Interviewer: The target is a Drosophila C-type lectin domain-containing protein: MKRSLLFLLGVCLYSALAYNFNYPSDPEITVTCDDGEIHNYVRIGEKYYFHGGSKVTWFQAAHICRRFGGDLALIESAEEMQILSDYLADADRHAWYWISGNDLVSVHKFMSITNGQPLKFFSWSGGQPDFPGVEQCMHLWFRDSAFRMNNWKCLEKADFLCQRQNMTRCSDNC

The starting design is a 75-residue minibinder: MELEELDEEGLGKIPPELLEMLAEVFPGMPSDKGAYYVASAVLEEQGYDLDIDQRTVVADKALEIARRIKAAAEQ

A model of the two together, with the target as the first chain:
């Protein structure tokens, strides 16, 4: 009789812990900023992702993401890509979103501006990358029912995707 | 030609004839990016001052038309 109560308490505790550990993959809107640039974001693990609100060059996007305590988004897995694709498709599936990768230092060698390392995950749209030495900055665009990677001219103006780690609620520094 | 912005419905100001012309050339394009380049060049020539999102809407609509034509011909 007392063993059954201890078992039920253990199951309830385990379920509560399991629920908490599974929660980080769900999108949540919990923070807004007075500047309006962080009204809507998605959490994936320990990273928070948010898109901008204006069209800018890849270089401007990198600076803007840094101003908000983050970096241009570095997508590291197929799971991240899928969740971000759904998030961005809800926003505007016709938009182009600048992300971290570029081959400006050495053509065909895509590096992250975010961590300074070669990219390890790619999700290229059909026929990409192309136009070497001309299109050298990476963005996402909607192709084949999902957002996919493309290289493009770094001075073209597009929307952008930022990431921020260990993000708390938007603070007075926003 | 006067420059017009697309309405929220997307292509309301773009003549259907323009979309059909683009759709006729798109099967020969090497990629969707190639279709985007052609659509952008045509829109600029016609005097449209569109951003990258709006140009993408035009290109995607014309690609959709081109795919439907191809599917019908293969029946």
């Amino acid at each position: 009789m007392k063993r059954s109560l201890l078992f039920l308490l253990g199951v309830c505790l385990y379920s509560a812990l399991a629920y908490n550990f599974n929660y980080p993959s769900d999108p949540e809107i919990t923070v807004t900023c007075d500047d309006g640039e962080i009204h809507n974001y998605v959490r994936i693990g320990e990273k928070y992702y948010f898109h901008g609100g204006s069209k800018v060059t890849w270089f401007q996007a990198a600076h803007i993401c840094r101003r908000f305590g983050g970096d241009l988004a570095l997508i590291e897995s197929a799971e991240e890509m899928q969740i971000l694709s759904d998030y961005l498709a809800d926003a505007d599936r016709h938009a182009w979103y600048w992300i971290s990768g570029n081959d400006l230092v050495s053509v065909h060698k895509f590096m992250s501006i975010t961590n300074g390392q070669p990219l390890k995950f790619f999700s290229w749209s059909g026929g990409q990358p192309d136009f070497p030495g001309v299109e050298q900055c990476m963005h996402l665009w909607f192709r084949d029912s999902a957002f996919r990677m493309n290289n493009w001219k770094c001075l073209e103006k597009a929307d952008f995707l930022c990431q921020r780690q260990n993000m708390t609620r938007c603070s007075d520094n926003c | 030609m006067e420059l017009e912005e697309l309405d929220e419905e997307g292509l309301g100001k773009i003549p259907p004839e323009l979309l059909e012309m683009l759709a006729e050339v798109f099967p020969g394009m090497p990629s969707d990016k190639g279709a985007y380049y052609v659509a952008s060049a045509v829109l600029e020539e016609q005097g449209y001052d569109l951003d990258i999102d709006q140009r993408t809407v035009v290109a995607d609509k014309a690609l959709e038309i081109a795919r439907r034509i191809k599917a019908a011909a293969e029946q």

Where do they meet?

Designer: The binder's third and fourth helices lie against target strands bearing Trp141, Arg143 and Trp152, and nearby loops bearing His94, Trp96, Asp130 and Glu135. Every structure and outcome here is a computed prediction, not a measurement. Swapped residues are the binder's, and their partners are the target's unless I say otherwise. Each mutant is built on the incumbent, the best design so far.

Interviewer: Tyr37, in helix 3, touches Phe131, Trp152 and Lys153 and hydrogen-bonds to Glu135. Does Tyr37→His increase binding, decrease it or leave it unchanged?

Designer: Predicted binding increases, making this the incumbent. Histidine keeps every partner except Lys153. The smaller ring may fit more easily.

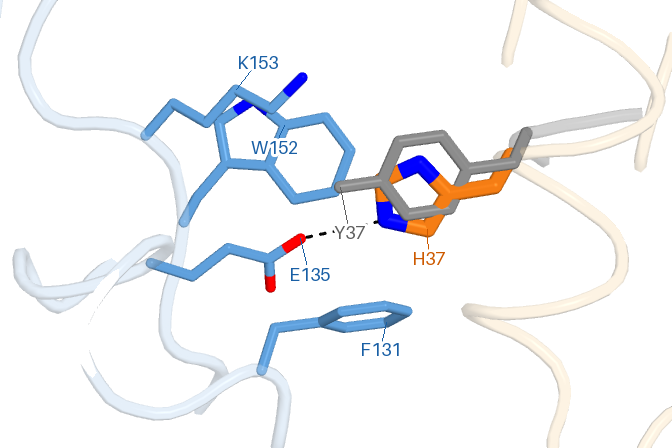
Tyr37→His beside Phe131, Glu135, Trp152 and Lys153, with the old side chain gray, the new one orange and target residues blue. Dashes in these pictures mark polar contacts in a single prediction; the text counts only contacts that most of the models share.

Interviewer: Loop residue Ser31 grazes Gly126, Gln128 and Asp130, while Asp32 in helix 3 salt-bridges to Arg143. What is the net effect of Ser31→Gly with Asp32→Glu?

Designer: A predicted loss. Glycine makes no lasting contact. Glutamate keeps the bridge but comes near Asp144, so repulsion may contribute, though either swap could be responsible.

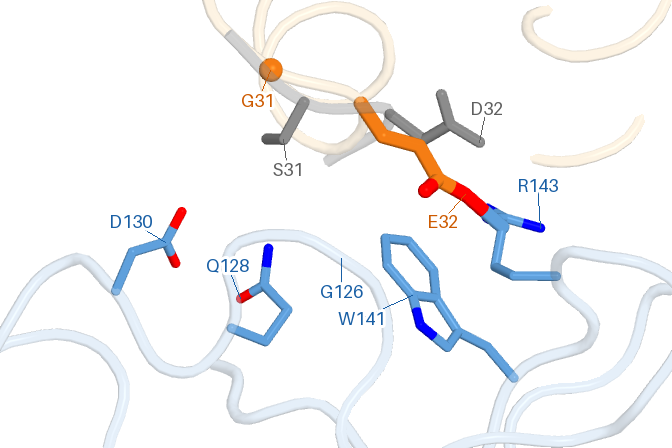
Ser31→Gly and Asp32→Glu near Gln128, Asp130 and Arg143.

Interviewer: Lys33, in helix 3, hydrogen-bonds to Gln128, Asn150 and Asn151 and salt-bridges to Asp130 and Glu135. Loop residue Asp51 pairs with target Lys55. Would Lys33→Arg with Asp51→Leu bind better or worse?

Designer: Far worse, by prediction. No reliable bound arrangement emerges. Both swaps alter charged contacts, and this mutant cannot separate their effects.

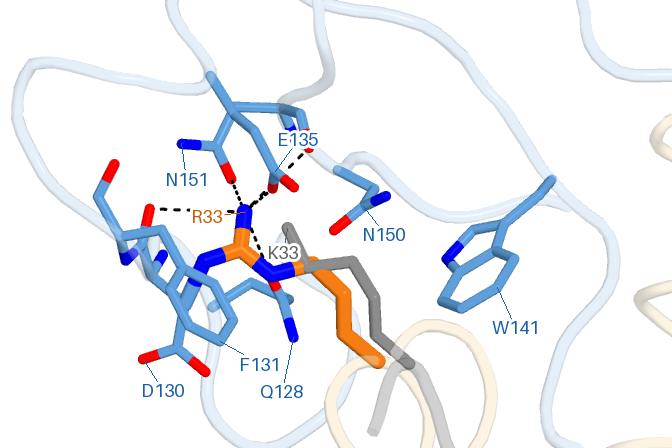
Lys33→Arg among Gln128, Asp130, Glu135, Asn150 and Asn151.

Interviewer: How would you classify Ser31→Tyr, at that lightly touching loop position?

Designer: Predicted binding decreases. Tyrosine finds no stable partner, while binder Asp32 loses its packing against Arg143, and Lys33 against Glu135. The bulk may unsettle these neighbours.

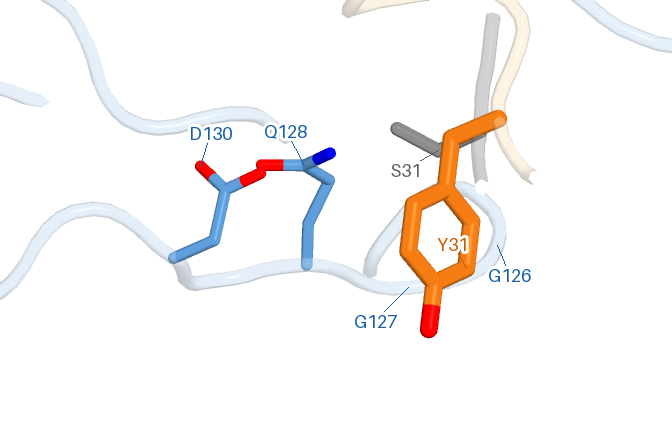
Ser31→Tyr beside Gly126, Gln128 and Asp130.

Interviewer: Tyr36, in helix 3, rests against Trp96 and Trp152. Asp53, in helix 4, pairs with target Lys55 but lies near Asp92. What is the net effect of Tyr36→Phe with Asp53→Arg?

Designer: A predicted gain, and both carry forward. Phenylalanine keeps both tryptophans, while arginine touches His94 and salt-bridges to Asp92. Turning repulsion into attraction plausibly helps, although neither swap is tested alone.

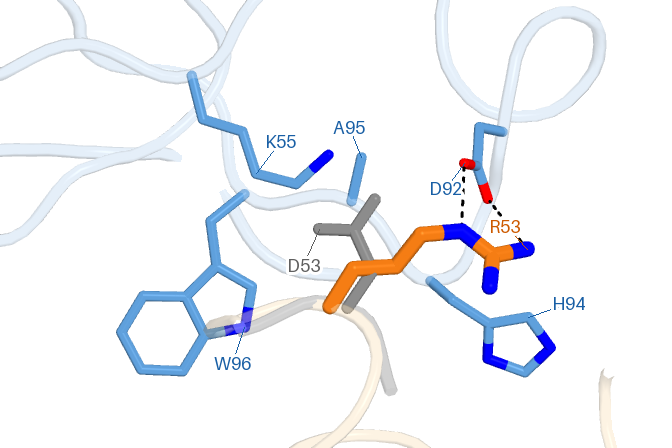
Asp53→Arg near the target's Lys55, Asp92 and His94.

Interviewer: Asp32 pairs with Arg143, and Ile52 in helix 4 nestles against Trp96, Trp152 and Ala158. Is Asp32→Lys with Ile52→Val better or worse?

Designer: Far worse in the prediction. Lysine stays against Arg143 without a salt bridge, valine loses Trp152, and binder Asp51 loses its bridge to Lys55. Like charges and thinner packing may both cost something.

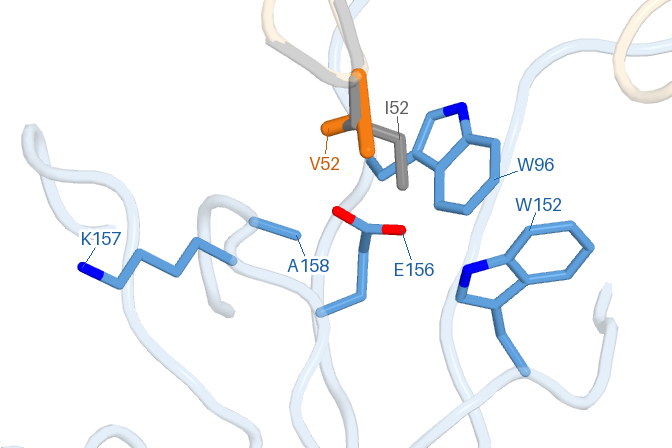
Ile52→Val beside Trp96, Trp152, Glu156 and Ala158.

Interviewer: And how does Ile52→Met alone affect binding?

Designer: It is predicted to decrease. Methionine keeps both tryptophans but trades Ala158 for Glu156. Salt bridges from binder Asp51 to Lys55 and binder Arg55 to Glu156 disappear. Isoleucine's branched shape may hold this region in place.

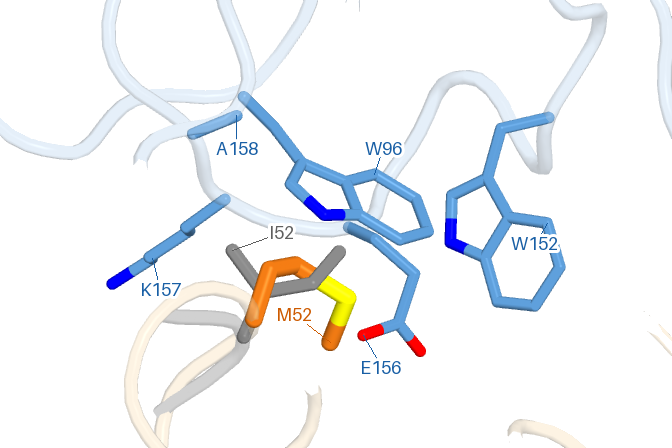
Ile52→Met beside Trp96, Trp152, Glu156 and Ala158.

Interviewer: Lys33 holds its polar network, Asp51 pairs with Lys55, and Arg53 with Asp92. What is the net effect of Lys33→Tyr, Asp51→Arg and Arg53→Glu?

Designer: A large predicted loss, with no trustworthy placement of the binder. Removing one charge and reversing two probably spoils the match to the target's charges.

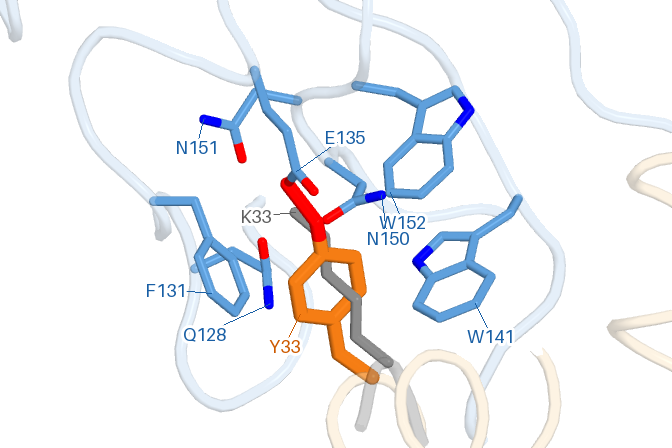
Lys33→Tyr among Gln128, Glu135, Trp141 and Asn151.

Interviewer: Lys33 also lies against Trp141 and Trp152, and Ile52 against Trp96 and Trp152. Would Lys33→Thr with Ile52→Phe do better or worse?

Designer: Far worse, as modelled, and the binder's position is uncertain. Threonine lacks lysine's reach and charge, and phenylalanine may crowd its spot.

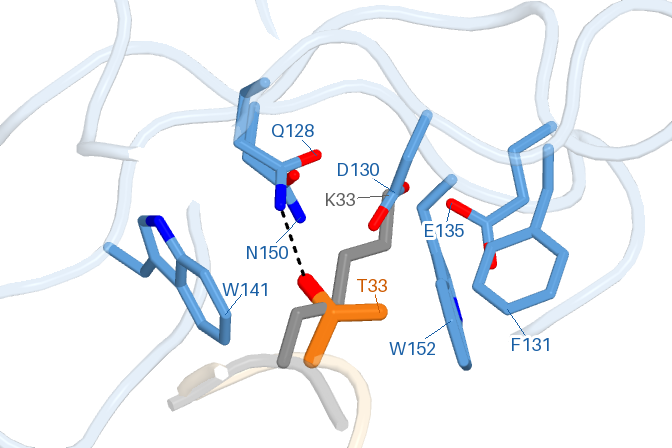
Lys33→Thr among Asp130, Glu135, Trp141 and Trp152.

Interviewer: His37 touches Phe131 and Trp152 and hydrogen-bonds to Glu135. How would you classify His37→Gly?

Designer: Predicted binding is about unchanged, so histidine stays. Glycine gives up those contacts, while binder Phe36 gains Trp141. The ring appears dispensable.

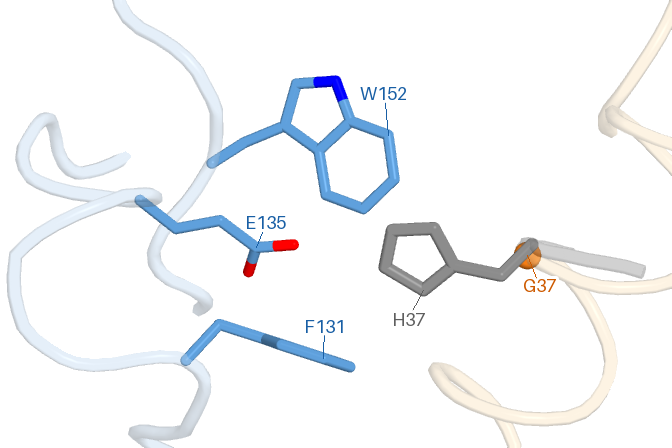
His37→Gly beside Phe131, Glu135 and Trp152.

Interviewer: In helix 4, Ile52 meets Trp96, Trp152 and Ala158, and binder Arg55 salt-bridges to Glu156. What is the net effect of Ile52→Ala with Arg55→Phe?

Designer: A large computed loss. Both new residues touch Trp96, and alanine's backbone hydrogen-bonds to that of Lys157. But the Glu156 bridge goes, and positions 52 and 36 both lose Trp152. The new contacts apparently cannot compensate.

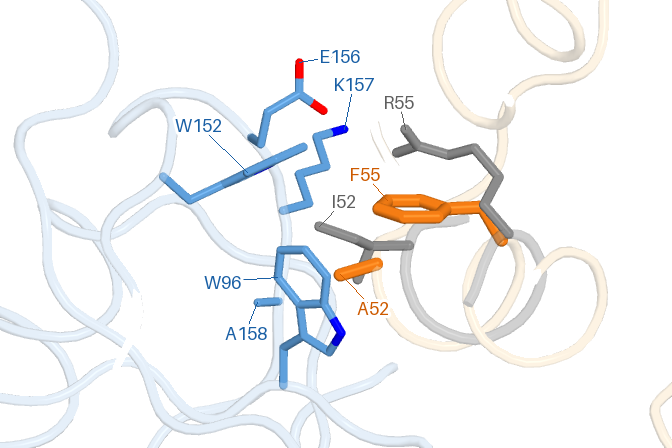
Ile52→Ala and Arg55→Phe near Trp96, Trp152 and Glu156.

Interviewer: Asp32 pairs with Arg143, and Val57 in helix 4 touches His94. Is Asp32→Lys with Val57→Ser better or worse?

Designer: Predicted to be far worse, without a dependable model of the complex. Lysine facing Arg143 is again a suspect, but serine also removes a nonpolar surface.

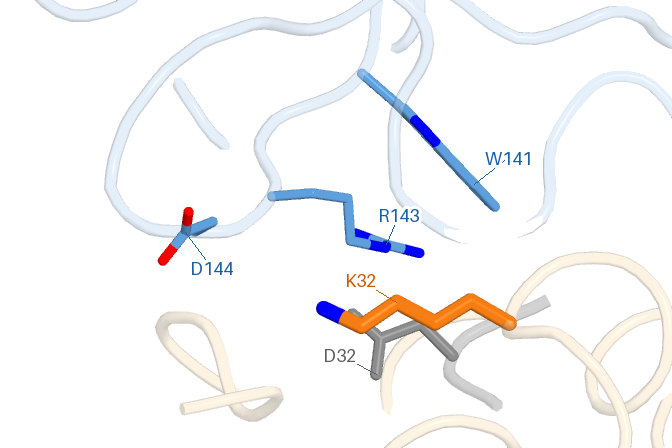
Asp32→Lys near Trp141, Arg143 and Asp144.

Interviewer: Thr56, in helix 4, hydrogen-bonds to Trp96. Which way does Thr56→Asn move binding?

Designer: Predicted binding increases, giving a new incumbent. Asparagine lies against Trp96 and hydrogen-bonds to Arg143 and the His94 backbone. Its amide can both donate and accept, which probably suits linking them. Binder Asp32 and Phe36 also gain Trp141, and Asp60 gains His94.

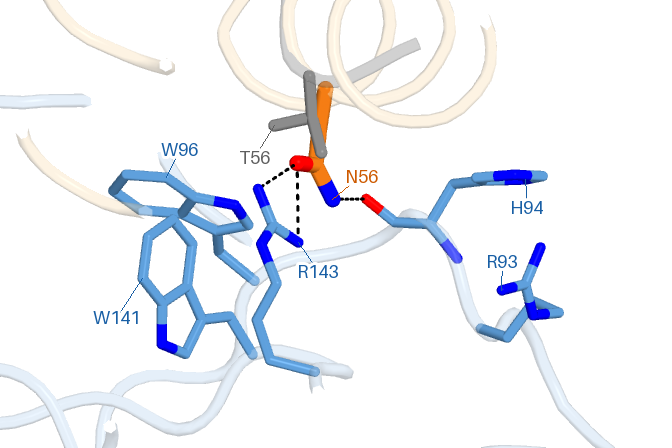
Thr56→Asn among His94, Trp96, Trp141 and Arg143.

Interviewer: Lys33 still bonds to Gln128, Asp130, Glu135, Asn150 and Asn151. What is the net effect of Lys33→Arg alone?

Designer: A large predicted loss. Arginine keeps the Glu135 bridge and a hydrogen bond to Asn151. It loses the Asp130 bridge and the bonds to Gln128, Asn150 and the Asn151 backbone. Charge alone seems insufficient: lysine's compact tip probably fits where arginine's broad, flat one cannot.

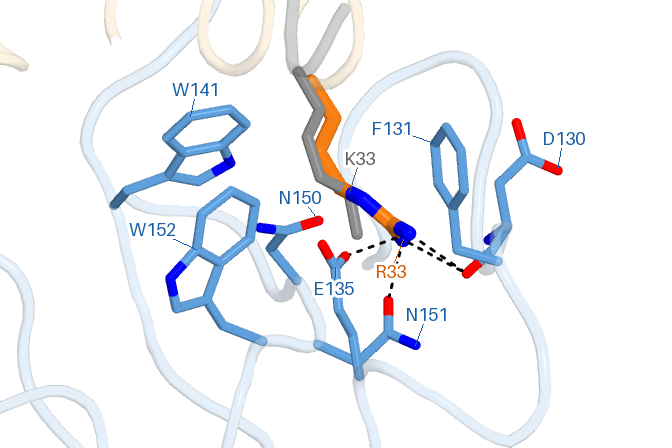
Lys33→Arg among Asp130, Glu135, Asn150 and Asn151.

Interviewer: Leu6 and Gly10 in helix 1 and Ala59 in helix 4 have no lasting target contacts. Would Leu6→Glu, Gly10→Leu and Ala59→Phe together bind better or worse?

Designer: Better, by prediction, and all three are kept. Only Phe59 reaches the target, lying against Arg143, possibly in a cation–π interaction. The others could affect the binder's own fold, so the credit cannot be assigned.

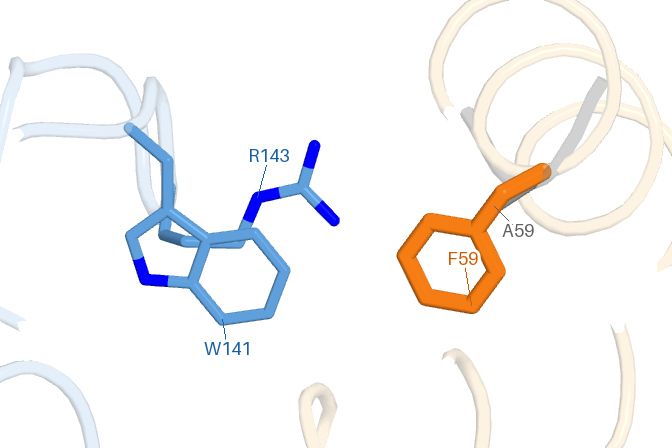
Ala59→Phe beside Trp141 and Arg143.

Interviewer: Lys33 has its network, Phe36 touches Trp96, Trp141 and Trp152, and Arg53 pairs with Asp92. How would you classify Lys33→His, Phe36→Ile and Arg53→Asn?

Designer: Predicted binding decreases sharply, and no convincing complex forms. Losing two positive charges and an aromatic ring together probably removes too much.

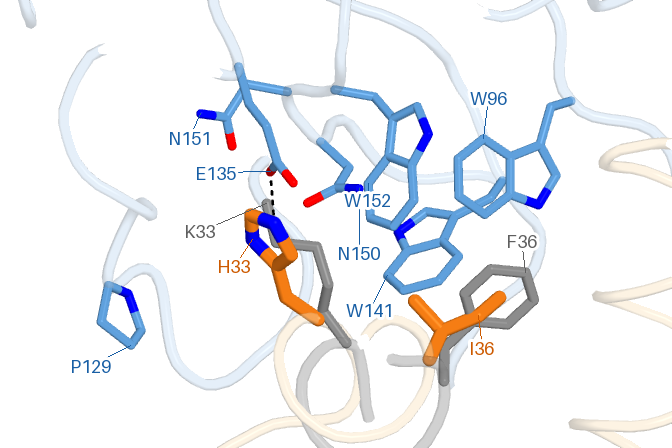
Lys33→His and Phe36→Ile near Trp96, Glu135, Trp141 and Trp152.

Interviewer: His37 still meets Phe131, Trp152 and Glu135. What is the net effect of His37→Ser?

Designer: Essentially none is predicted, so the incumbent stands. Serine only brushes Trp152, while binder Lys33 picks up Phe131. As with glycine, histidine's contacts seem optional.

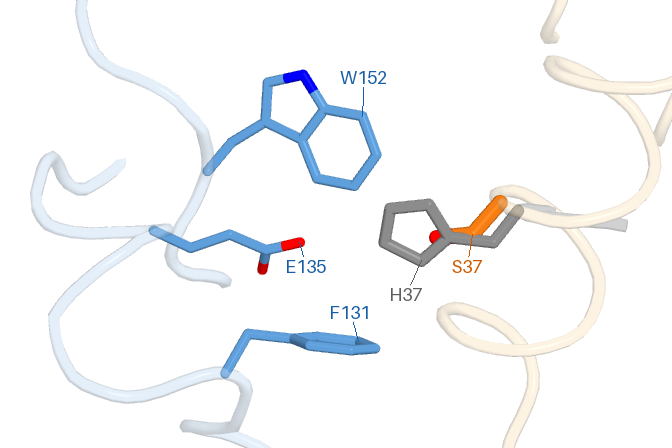
His37→Ser beside Phe131, Glu135 and Trp152.

Interviewer: Ser31 now skims Gly126 and Gln128. Would Ser31→Tyr be better or worse on this incumbent?

Designer: Worse, in the prediction. Tyrosine hydrogen-bonds to Asp130, but binder Asp32 loses Trp141 and Asn56 loses Trp96. The bulk may again disturb packing elsewhere.

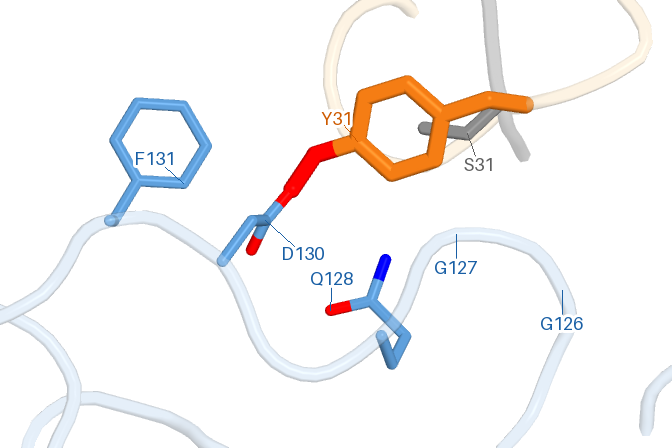
Ser31→Tyr beside Gly126, Gln128, Asp130 and Phe131.

Interviewer: Which design comes out best?

Designer: The one carrying Leu6→Glu, Gly10→Leu, Tyr36→Phe, Tyr37→His, Asp53→Arg, Thr56→Asn and Ala59→Phe. It is predicted to bind far better than the start, with a confidently modelled interface.

Its sequence is: MELEEEDEELLGKIPPELLEMLAEVFPGMPSDKGAFHVASAVLEEQGYDLDIRQRNVVFDKALEIARRIKAAAEQ

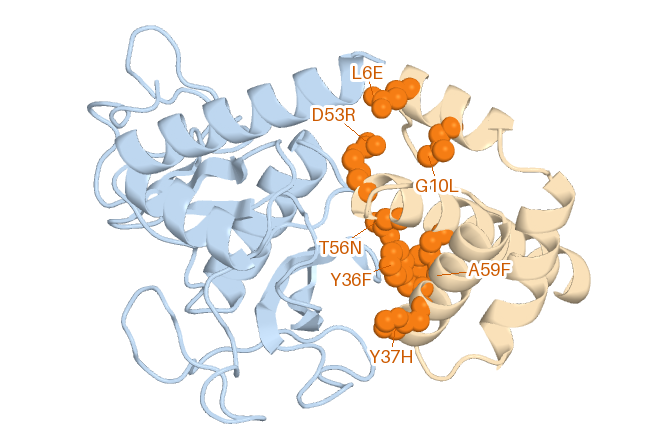
The final complex, with the target pale blue, the binder pale orange and side chains that differ from the start as orange spheres.

Interviewer: What does this target want from a binder?

Designer: The predictions favor lysine at 33, reaching past Trp141 and Trp152 to Asp130, Glu135 and the surrounding amides. They favor Phe36 and Ile52 against the tryptophans, and Asn56 linking His94 to Arg143. The best design also places Arg53 by Asp92, Arg55 by Glu156, and Asp32, Phe59 and Asp60 around Arg143, though their separate contributions are untested.

Position 37 is forgiving: histidine beats tyrosine, and glycine or serine does about as well as histidine. The predictions argue against replacing Lys33, even with arginine, reshaping Ile52 or putting tyrosine at 31. Less certainly, they argue against a positive charge at 32.